# Nanobody side chains at a jacalin-type lectin surface

A tyrosine on a loop of the target, a jacalin-type lectin domain-containing protein from Caryophyllales, is met by several residues of the starting nanobody. Nothing here has been tested at the bench: the structures and all effects on binding are a model's predictions.

Target: MAQAIAQKHMTEQYGPYGSQCPENYSFKLQEGESIKEVIVRHGFIVDAIGFVVAKPCGGTYTKMFGGTCGNESKIVLKCGEKITRISGTYGNYVYQGGQCLIATMKIHTNLCPNGYGPFGQGKGIEGTAKDFSSPCTLDGPIVGVFGRHHNYLESVGIFVEKKDCPCA

Starting nanobody: QVQLQESGGGLVQAGGSLRLSCAASGSIDSLEFMGWYRQAPGKQRELVAVIGRVRIFYADSVKGRFTISRDNAKNTVYLQMDSLRPEDTAVYYCNAVEDVHIVDDYWGQGTQVTVSS

A model of the two together, with the target as the first chain:
């Protein structure tokens, strides 16, 4: 008997890390989409995160969250490479009135488990910046992000899609 | 192309005062913020105070005891340190931030402040 065993996709959330003020962005891959590139704008701190997304019918689009300042770094994901974890630091940025924001970030993948980065220098943070690390998701890759942003990336959380195997 | 020269450090007894100065020279028209950091032995460098065009920020550990000020005509920033404690002992560094949109900042060589009990 075939069960109703099309794998059921469960979306879990982790975070957000950083500012705990109300969230104002979210992004999640649509069915059949894939992330081709991760874009990080950064300088003293993390200004923005973004993604180049391939559509199932061809073509790409880009989603950016944060400001337009800082230097751009791009991670071009290899064939089979999936984002599995984000890590970094956050704290109160003195040059923006103590605004809590993401100070440094690494992007971890199944092919780069130690992570790309760090992005952001962690400068201008009051006191000691706080660490964060999302759960590693080798069985269910990161399919999106959410959090708060304006001229900087103030918080970041992840959406993780997990596939449940049906029971026999 | 921005040079920062600190002065005013030294040895002082607890409860005493010092005034640090930092004069900026060179290509100074682009500076948005100036300020002070400090580093005690075996610890990470930490922010003390910054001053911009309209905003001043103090670390919690120095609020009410330290006052940052700026003389725009001399391009000089001052740190008045009152009610000094032994835990304020550190090398104090002047810092200037050119354009907050990019990665550029400048540092002085540092001046030692030692507060004896």
């Amino acid at each position: 008997m075939a069960q109703a065993i099309a794998q059921k996709h469960m979306t879990e959330q982790y975070g957000p890390y950083g500012s705990q003020c109300p969230e104002n962005y979210s992004f999640k891959l649509q069915e059949g989409e894939s992330i081709k590139e991760v874009i990080v704008r950064h300088g003293f701190i993390v200004d923005a995160i973004g993604f180049v997304v391939a559509k199932p019918c061809g073509g790409t689009y880009t989603k950016m969250f944060g400001g337009t300042c800082g230097n751009e770094s791009k991670i071009v994901l290899k064939c089979g490479e999936k984002i599995t974890r984000i890590s970094g630091t956050y704290g109160n940025y003195v040059y923006q009135g103590g605004q809590c924001l993401i100070a440094t970030m690494k992007i971890h993948t199944n092919l780069c488990p130690n992570g790309y980065g760090p992005f952001g220098q962690g400068k201008g943070i009051e006191g000691t910046a706080k660490d964060f690390s999302s759960p590693c998701t080798l069985d269910g890759p990161i399919v999106g992000v959410f959090g708060r942003h304006h001229n900087y990336l103030e918080s970041v959380g992840i959406f993780v899609e997990k596939k449940d195997c049906p029971c026999a | 192309q921005v040079q920062l020269q600190e002065s005013g450090g030294g040895l002082v007894q607890a409860g005493g005062s010092l005034r640090l100065s930092c004069a900026a020279s060179g290509s100074i028209d682009s500076l948005e913020f100036m300020g002070w950091y400090r580093q005690a032995p075996g610890k990470q460098r930490e922010l003390v105070a910054v001053i911009g065009r309209v905003r001043i920020f103090y670390a919690d550990s120095v609020k009410g005891r330290f006052t940052i000020s700026r003389d725009n005509a001399k391009n000089t920033v001052y740190l008045q340190m009152d009610s000094l404690r032994p835990e304020d002992t550190a090398v104090y560094y002047c810092n200037a931030v050119e354009d907050v949109h990019i990665v550029d900042d400048y540092w002085g060589q540092g001046t030692q402040v030692t507060v004896s009990s």

Numbering runs sequentially along each chain, without an antibody scheme. The target's tyrosine, Y95, packs against binder F33, V50 and V97 and hydrogen bonds to binder Y37 and N95. Binder L47 and F57 cover the neighbouring target V94, while CDR3 runs past target F44 and forms a salt bridge from D105 to target K123. Each round applies changes to the running best and is judged against it.

## The tyrosine loop and CDR3

Round 1 tries F33V/I102V, and predicted affinity falls. In the starting design, F33 of CDR1 rests on target Y95, and I102 of CDR3 only grazes target F44. The variant has no reliable pose. Both side chains shrink, and losing the ring against Y95 is a plausible cost, though the pair is not separated.

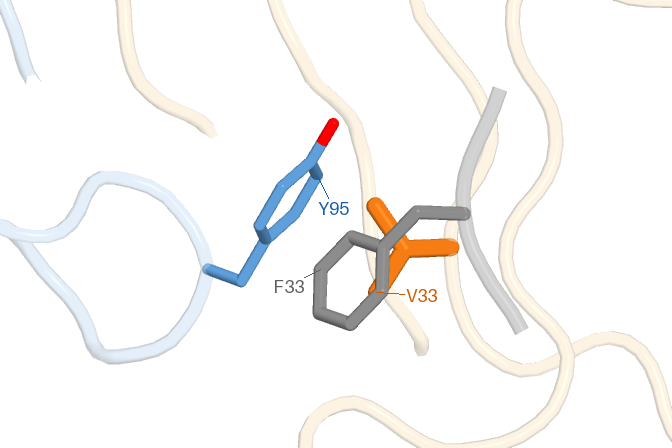
F33V beside target Y95, with the old side chain gray, the new one orange and target residues blue. Only one of the repeated predictions is pictured each time, with dashes for its possible hydrogen bonds; some don't hold up in repeat predictions, and the text doesn't count them.

Round 2, V100R/I102G, comes out far ahead in the prediction and becomes the running best. V100 in CDR3 hardly reaches target Y152, whereas the longer arginine lies on Y95 and hydrogen bonds to Q96 and Y152, with a backbone bond to Y93. G102 pairs its backbone with that of target F44, although binder H101 loses a similar bond to target G70. Added reach and a more pliable loop may both contribute.

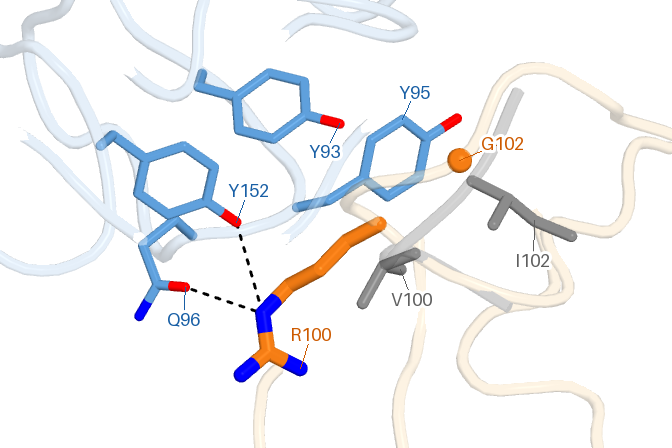
V100R/I102G with target Y93, Y95, Q96 and Y152.

With G102R/D105Q in round 3, computed binding goes down sharply. No dependable pose remains to compare with the backbone bond from G102 to target F44. Neutral glutamine cannot replace the salt bridge from D105 to target K123, and arginine adds bulk and positive charge to the loop; either could be responsible.

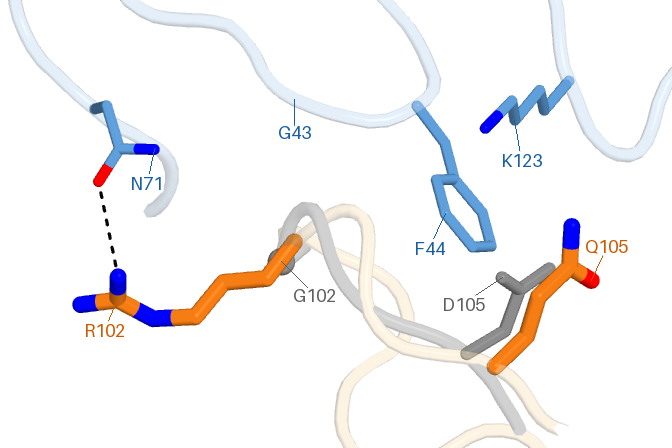
G102R/D105Q with target G43, F44, N71 and K123.

## CDR2 and the patch around target V94

Round 4 introduces F57W/G102L, which is expected to reduce affinity. F57 of CDR2 lies across target V94, G97, G98 and E126. Tryptophan gives up the glycines but adds a hydrogen bond to E126, and L102 keeps the backbone bond to target F44. Elsewhere, binder Y37, V50 and D60 lose contacts with target Y95, V94 and E126, respectively, which may outweigh the new bond.

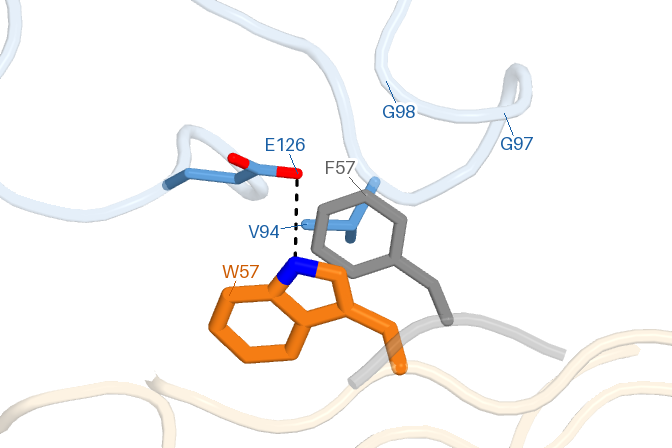
F57W with target V94, G97, G98 and E126.

The F57L/V97S variant of round 5 is much less likely to bind, by the model. It cannot be placed with confidence. Leucine lacks the flat face that F57 lays over target V94, and serine puts a small polar group where V97 of CDR3 packs against target F44 and Y95. Weaker nonpolar packing at either site is a reasonable explanation.

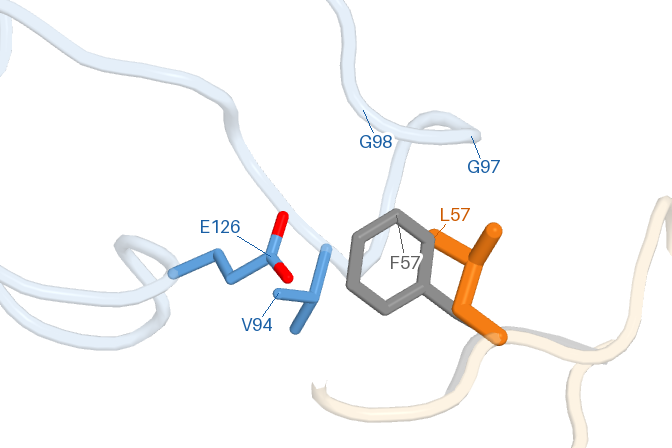
F57L, overlaid on the earlier design's pose, with target V94, G97, G98 and E126.

Round 6 combines F57A/Y58I/G102P and comes out behind in the prediction. Alanine retains only target V94 from the patch beneath F57, and I58 loses the tyrosine's faint touch on target E126. P102 keeps the backbone bond to target F44 and also packs against it. That addition and new contacts from binder R100 and H101 apparently do not offset the thinner CDR2 surface and the lost bond from binder N95 to target Y95.

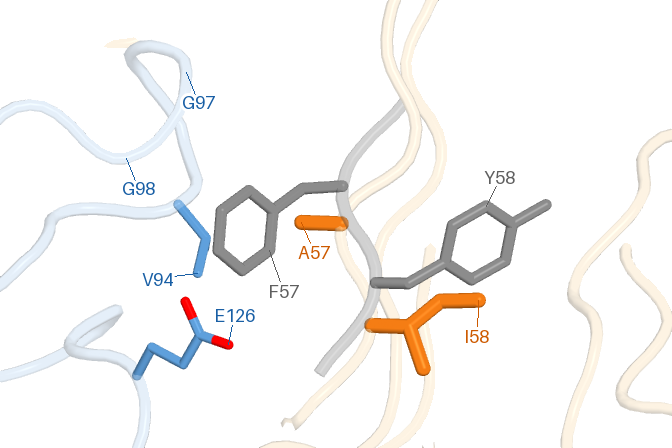
F57A/Y58I with target V94, G97, G98 and E126.

## The flanks of target F44

In round 7, D104Q/D105E lowers predicted affinity. CDR3 position 104 merely brushes target F44 with either residue. E105 preserves the salt bridge to target K123 and packs against the lysine, but binder V103 loses its contacts with target G43 and Q121. The longer acid may displace this stretch of loop, though removal of the charge at 104 could also matter.

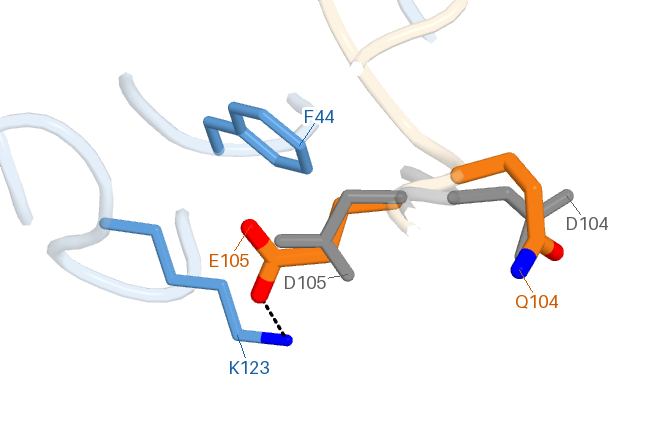
D104Q/D105E with target F44 and K123.

Round 8 makes F33M/A59S/V97Q, and computed binding drops steeply. The model finds no convincing pose. A59 of CDR2 has only a marginal contact with target E126, so suspicion falls on the other changes: flexible methionine replaces the ring on target Y95, and polar glutamine replaces the valine against target F44 and Y95.

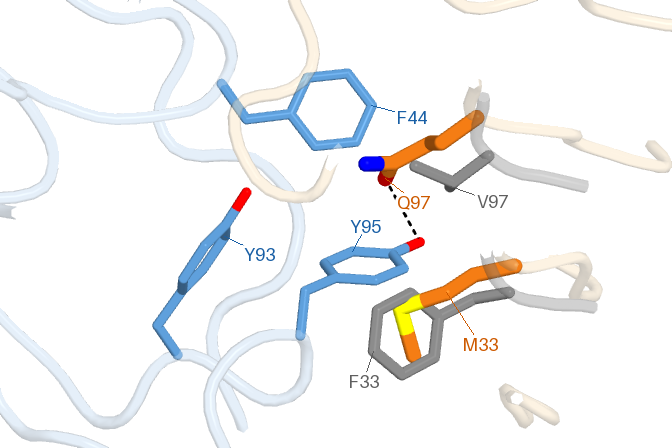
F33M/V97Q with target F44, Y93 and Y95.

Round 9, F57W/G102L/V103G, is more likely to bind, by the model, and is carried forward. W57 again hydrogen bonds to target E126. G103 gives up the valine's packing on target G43 but retains its backbone bond to Q121. The backbone of L102 now bonds to target N71, while binder R100 takes over the pairing with target F44.

This variant differs from that of round 4 only by V103G, so the glycine makes the difference in this setting. It even loses the same contacts from binder Y37, V50 and D60, which therefore cannot alone explain the earlier result. Backbone freedom at 103 probably lets CDR3 settle differently along the target.

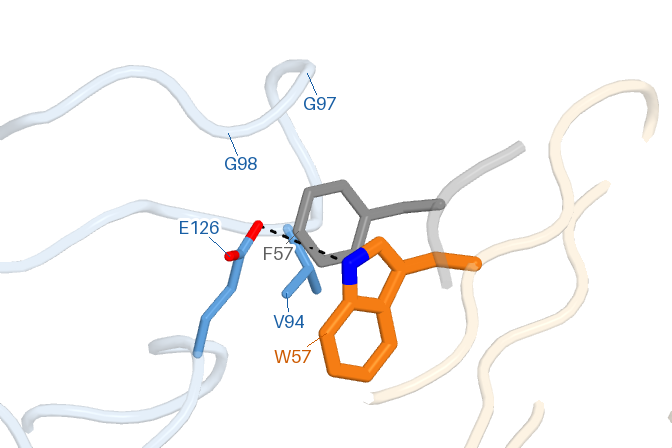
F57W with target V94, G97, G98 and E126.

R55Y/D105G, in round 10, is expected to reduce affinity greatly. R55 of CDR2 only skims the target's tyrosine loop, whereas Y55 packs on V94 and hydrogen bonds to its backbone. G105, however, loses the aspartate's packing on target F44 and its salt bridge to K123, and binder R100 also lets go of F44. The CDR2 gain seems too small to repay the CDR3 losses.

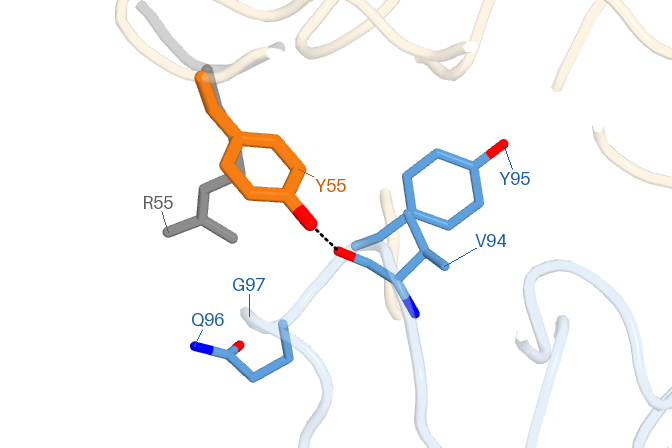
R55Y with target V94, Y95, Q96 and G97.

## The aromatic cluster and its rim

Round 11 tests W57I/R100H, which finishes far behind in the prediction. H100 keeps the arginine's backbone pairing with target F44 and its packing on F44, Y93 and Y95, and adds a hydrogen bond to Y93. I57 still touches target V94 but no longer reaches E126. The contacts point toward the missing CDR2 ring, without isolating it.

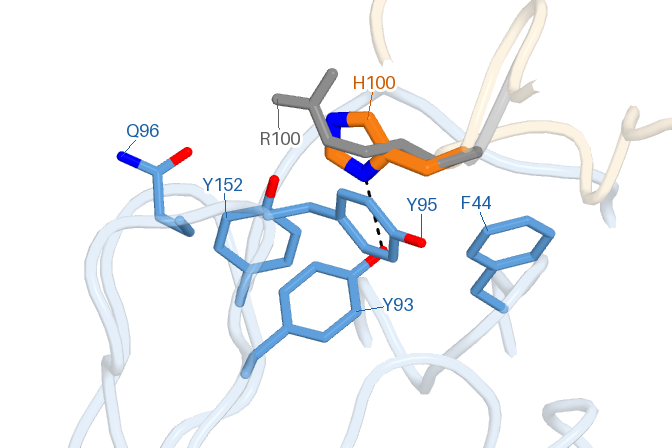
R100H with target F44, Y93, Y95, Q96 and Y152.

Predicted affinity falls with F33T/R55W/R100Y in round 12. T33 still meets target Y95, and W55 now packs there too, but binder V50 and V97 lose contact with it. Y100 lies against target F44, Y95 and Q96 without the arginine's backbone bond to F44. New aromatic bulk may be displacing established contacts instead of adding to them.

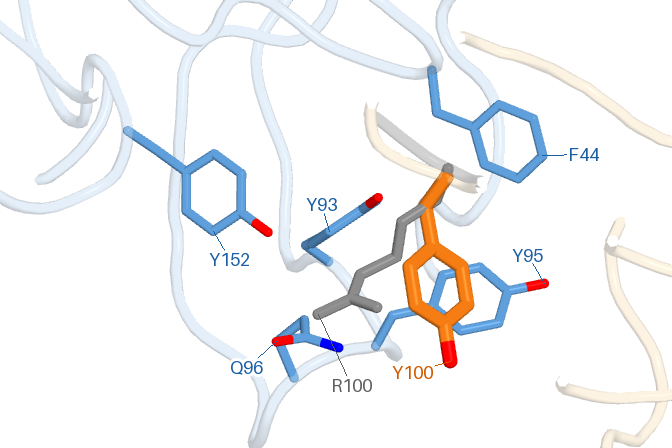
R100Y with target F44, Y93, Y95, Q96 and Y152.

In round 13, V97I/H101R sends computed binding far down. I97 packs on target F44 and Y95 just as valine does. H101 of CDR3 hydrogen bonds to target D47 and packs on C69 and Y152, but arginine keeps only C69. A compact polar ring appears to fit here better than a long cation despite the nearby acid, although crowding by isoleucine remains possible.

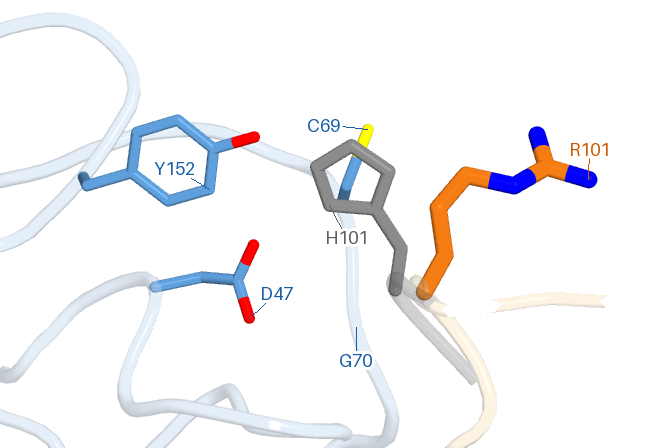
H101R with target D47, C69, G70 and Y152.

Round 14 brings L102F/D105P and is far less likely to bind, by the model. With no trustworthy pose, the fate of the backbone bond from position 102 to target N71 is unknown. Proline removes the charge that pairs with target K123 and restricts the backbone, while phenylalanine asks for more room than leucine.

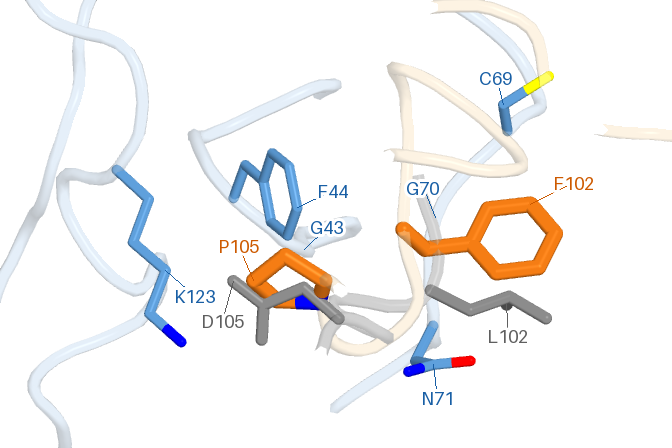
L102F/D105P with target G43, F44, C69, G70, N71 and K123.

With F33W/R100P in round 15, predicted affinity rises, and the variant becomes the running best. W33 packs on target Y95, as phenylalanine does, with a broader ring. P100 gives up the arginine's packing on target Y93 and Y95 but keeps both packing and backbone pairing with F44, and binder H101 gains a hydrogen bond to target Y152. Proline may stiffen the loop in a useful shape, but the credit belongs to the pair.

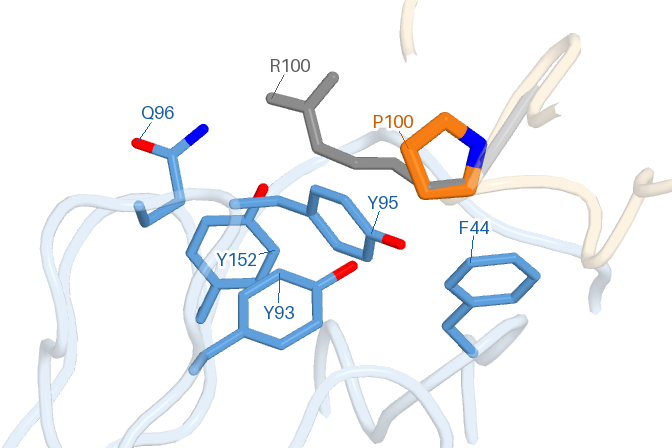
R100P with target F44, Y93, Y95, Q96 and Y152.

Round 16, G103D/D105L, is expected to reduce affinity substantially. D103 packs on target G43, F44 and Q121 and takes over the salt bridge to K123, while L105 retains only F44. The glycine's backbone bond to Q121 disappears. Moving the acid evidently does not compensate, perhaps because it costs the loop its freedom at 103.

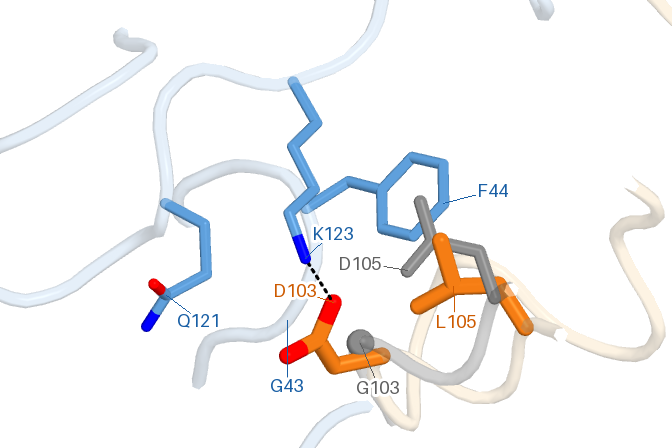
G103D/D105L with target G43, F44, Q121 and K123.

## The assembled interface

The best design overall comes from round 15 and differs from the start by F33W/F57W/V100P/I102L/V103G. It comes out far ahead of the start in the prediction, with a confidently modelled interface.

Final nanobody: QVQLQESGGGLVQAGGSLRLSCAASGSIDSLEWMGWYRQAPGKQRELVAVIGRVRIWYADSVKGRFTISRDNAKNTVYLQMDSLRPEDTAVYYCNAVEDPHLGDDYWGQGTQVTVSS

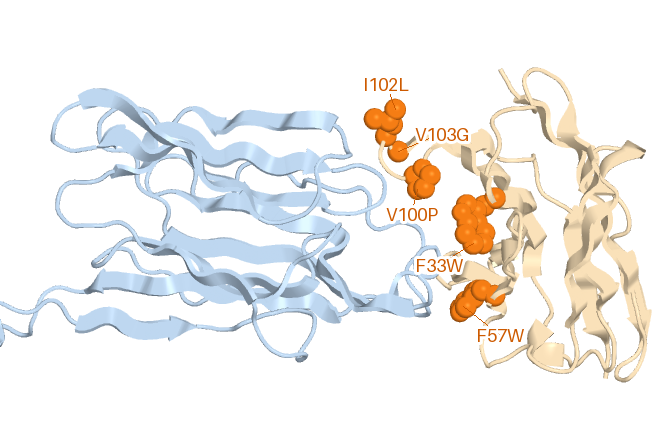
The whole final complex, with the target pale blue, the binder pale orange and the side chains that differ from the start as orange spheres.

## What this target wants from a binder

The predictions favor aromatic rings at binder 33, against target Y95, and binder 57, over target V94 and E126; the final design has tryptophan at both. Binder L47 and V50 extend this nonpolar cover. Valine is favored at binder 97 beside target F44, where variants carrying serine, glutamine or isoleucine all fall far behind.

Along CDR3, the model favors backbone hydrogen bonds: from P100 to target F44, L102 to target N71 and G103 to target Q121. Glycine at 103 is the only change whose benefit is isolated, and only alongside W57 and L102. Histidine suits binder 101, among target D47, C69 and Y152, and aspartate suits binder 105, opposite target K123.

The predictions argue against removing the rings at binder 33 and 57, filling position 103, or neutralizing, lengthening or moving the acid at 105. Because changes always come in groups, these cautions are inferences from combinations. A new contact is no guarantee of higher predicted affinity when established ones are lost to make it.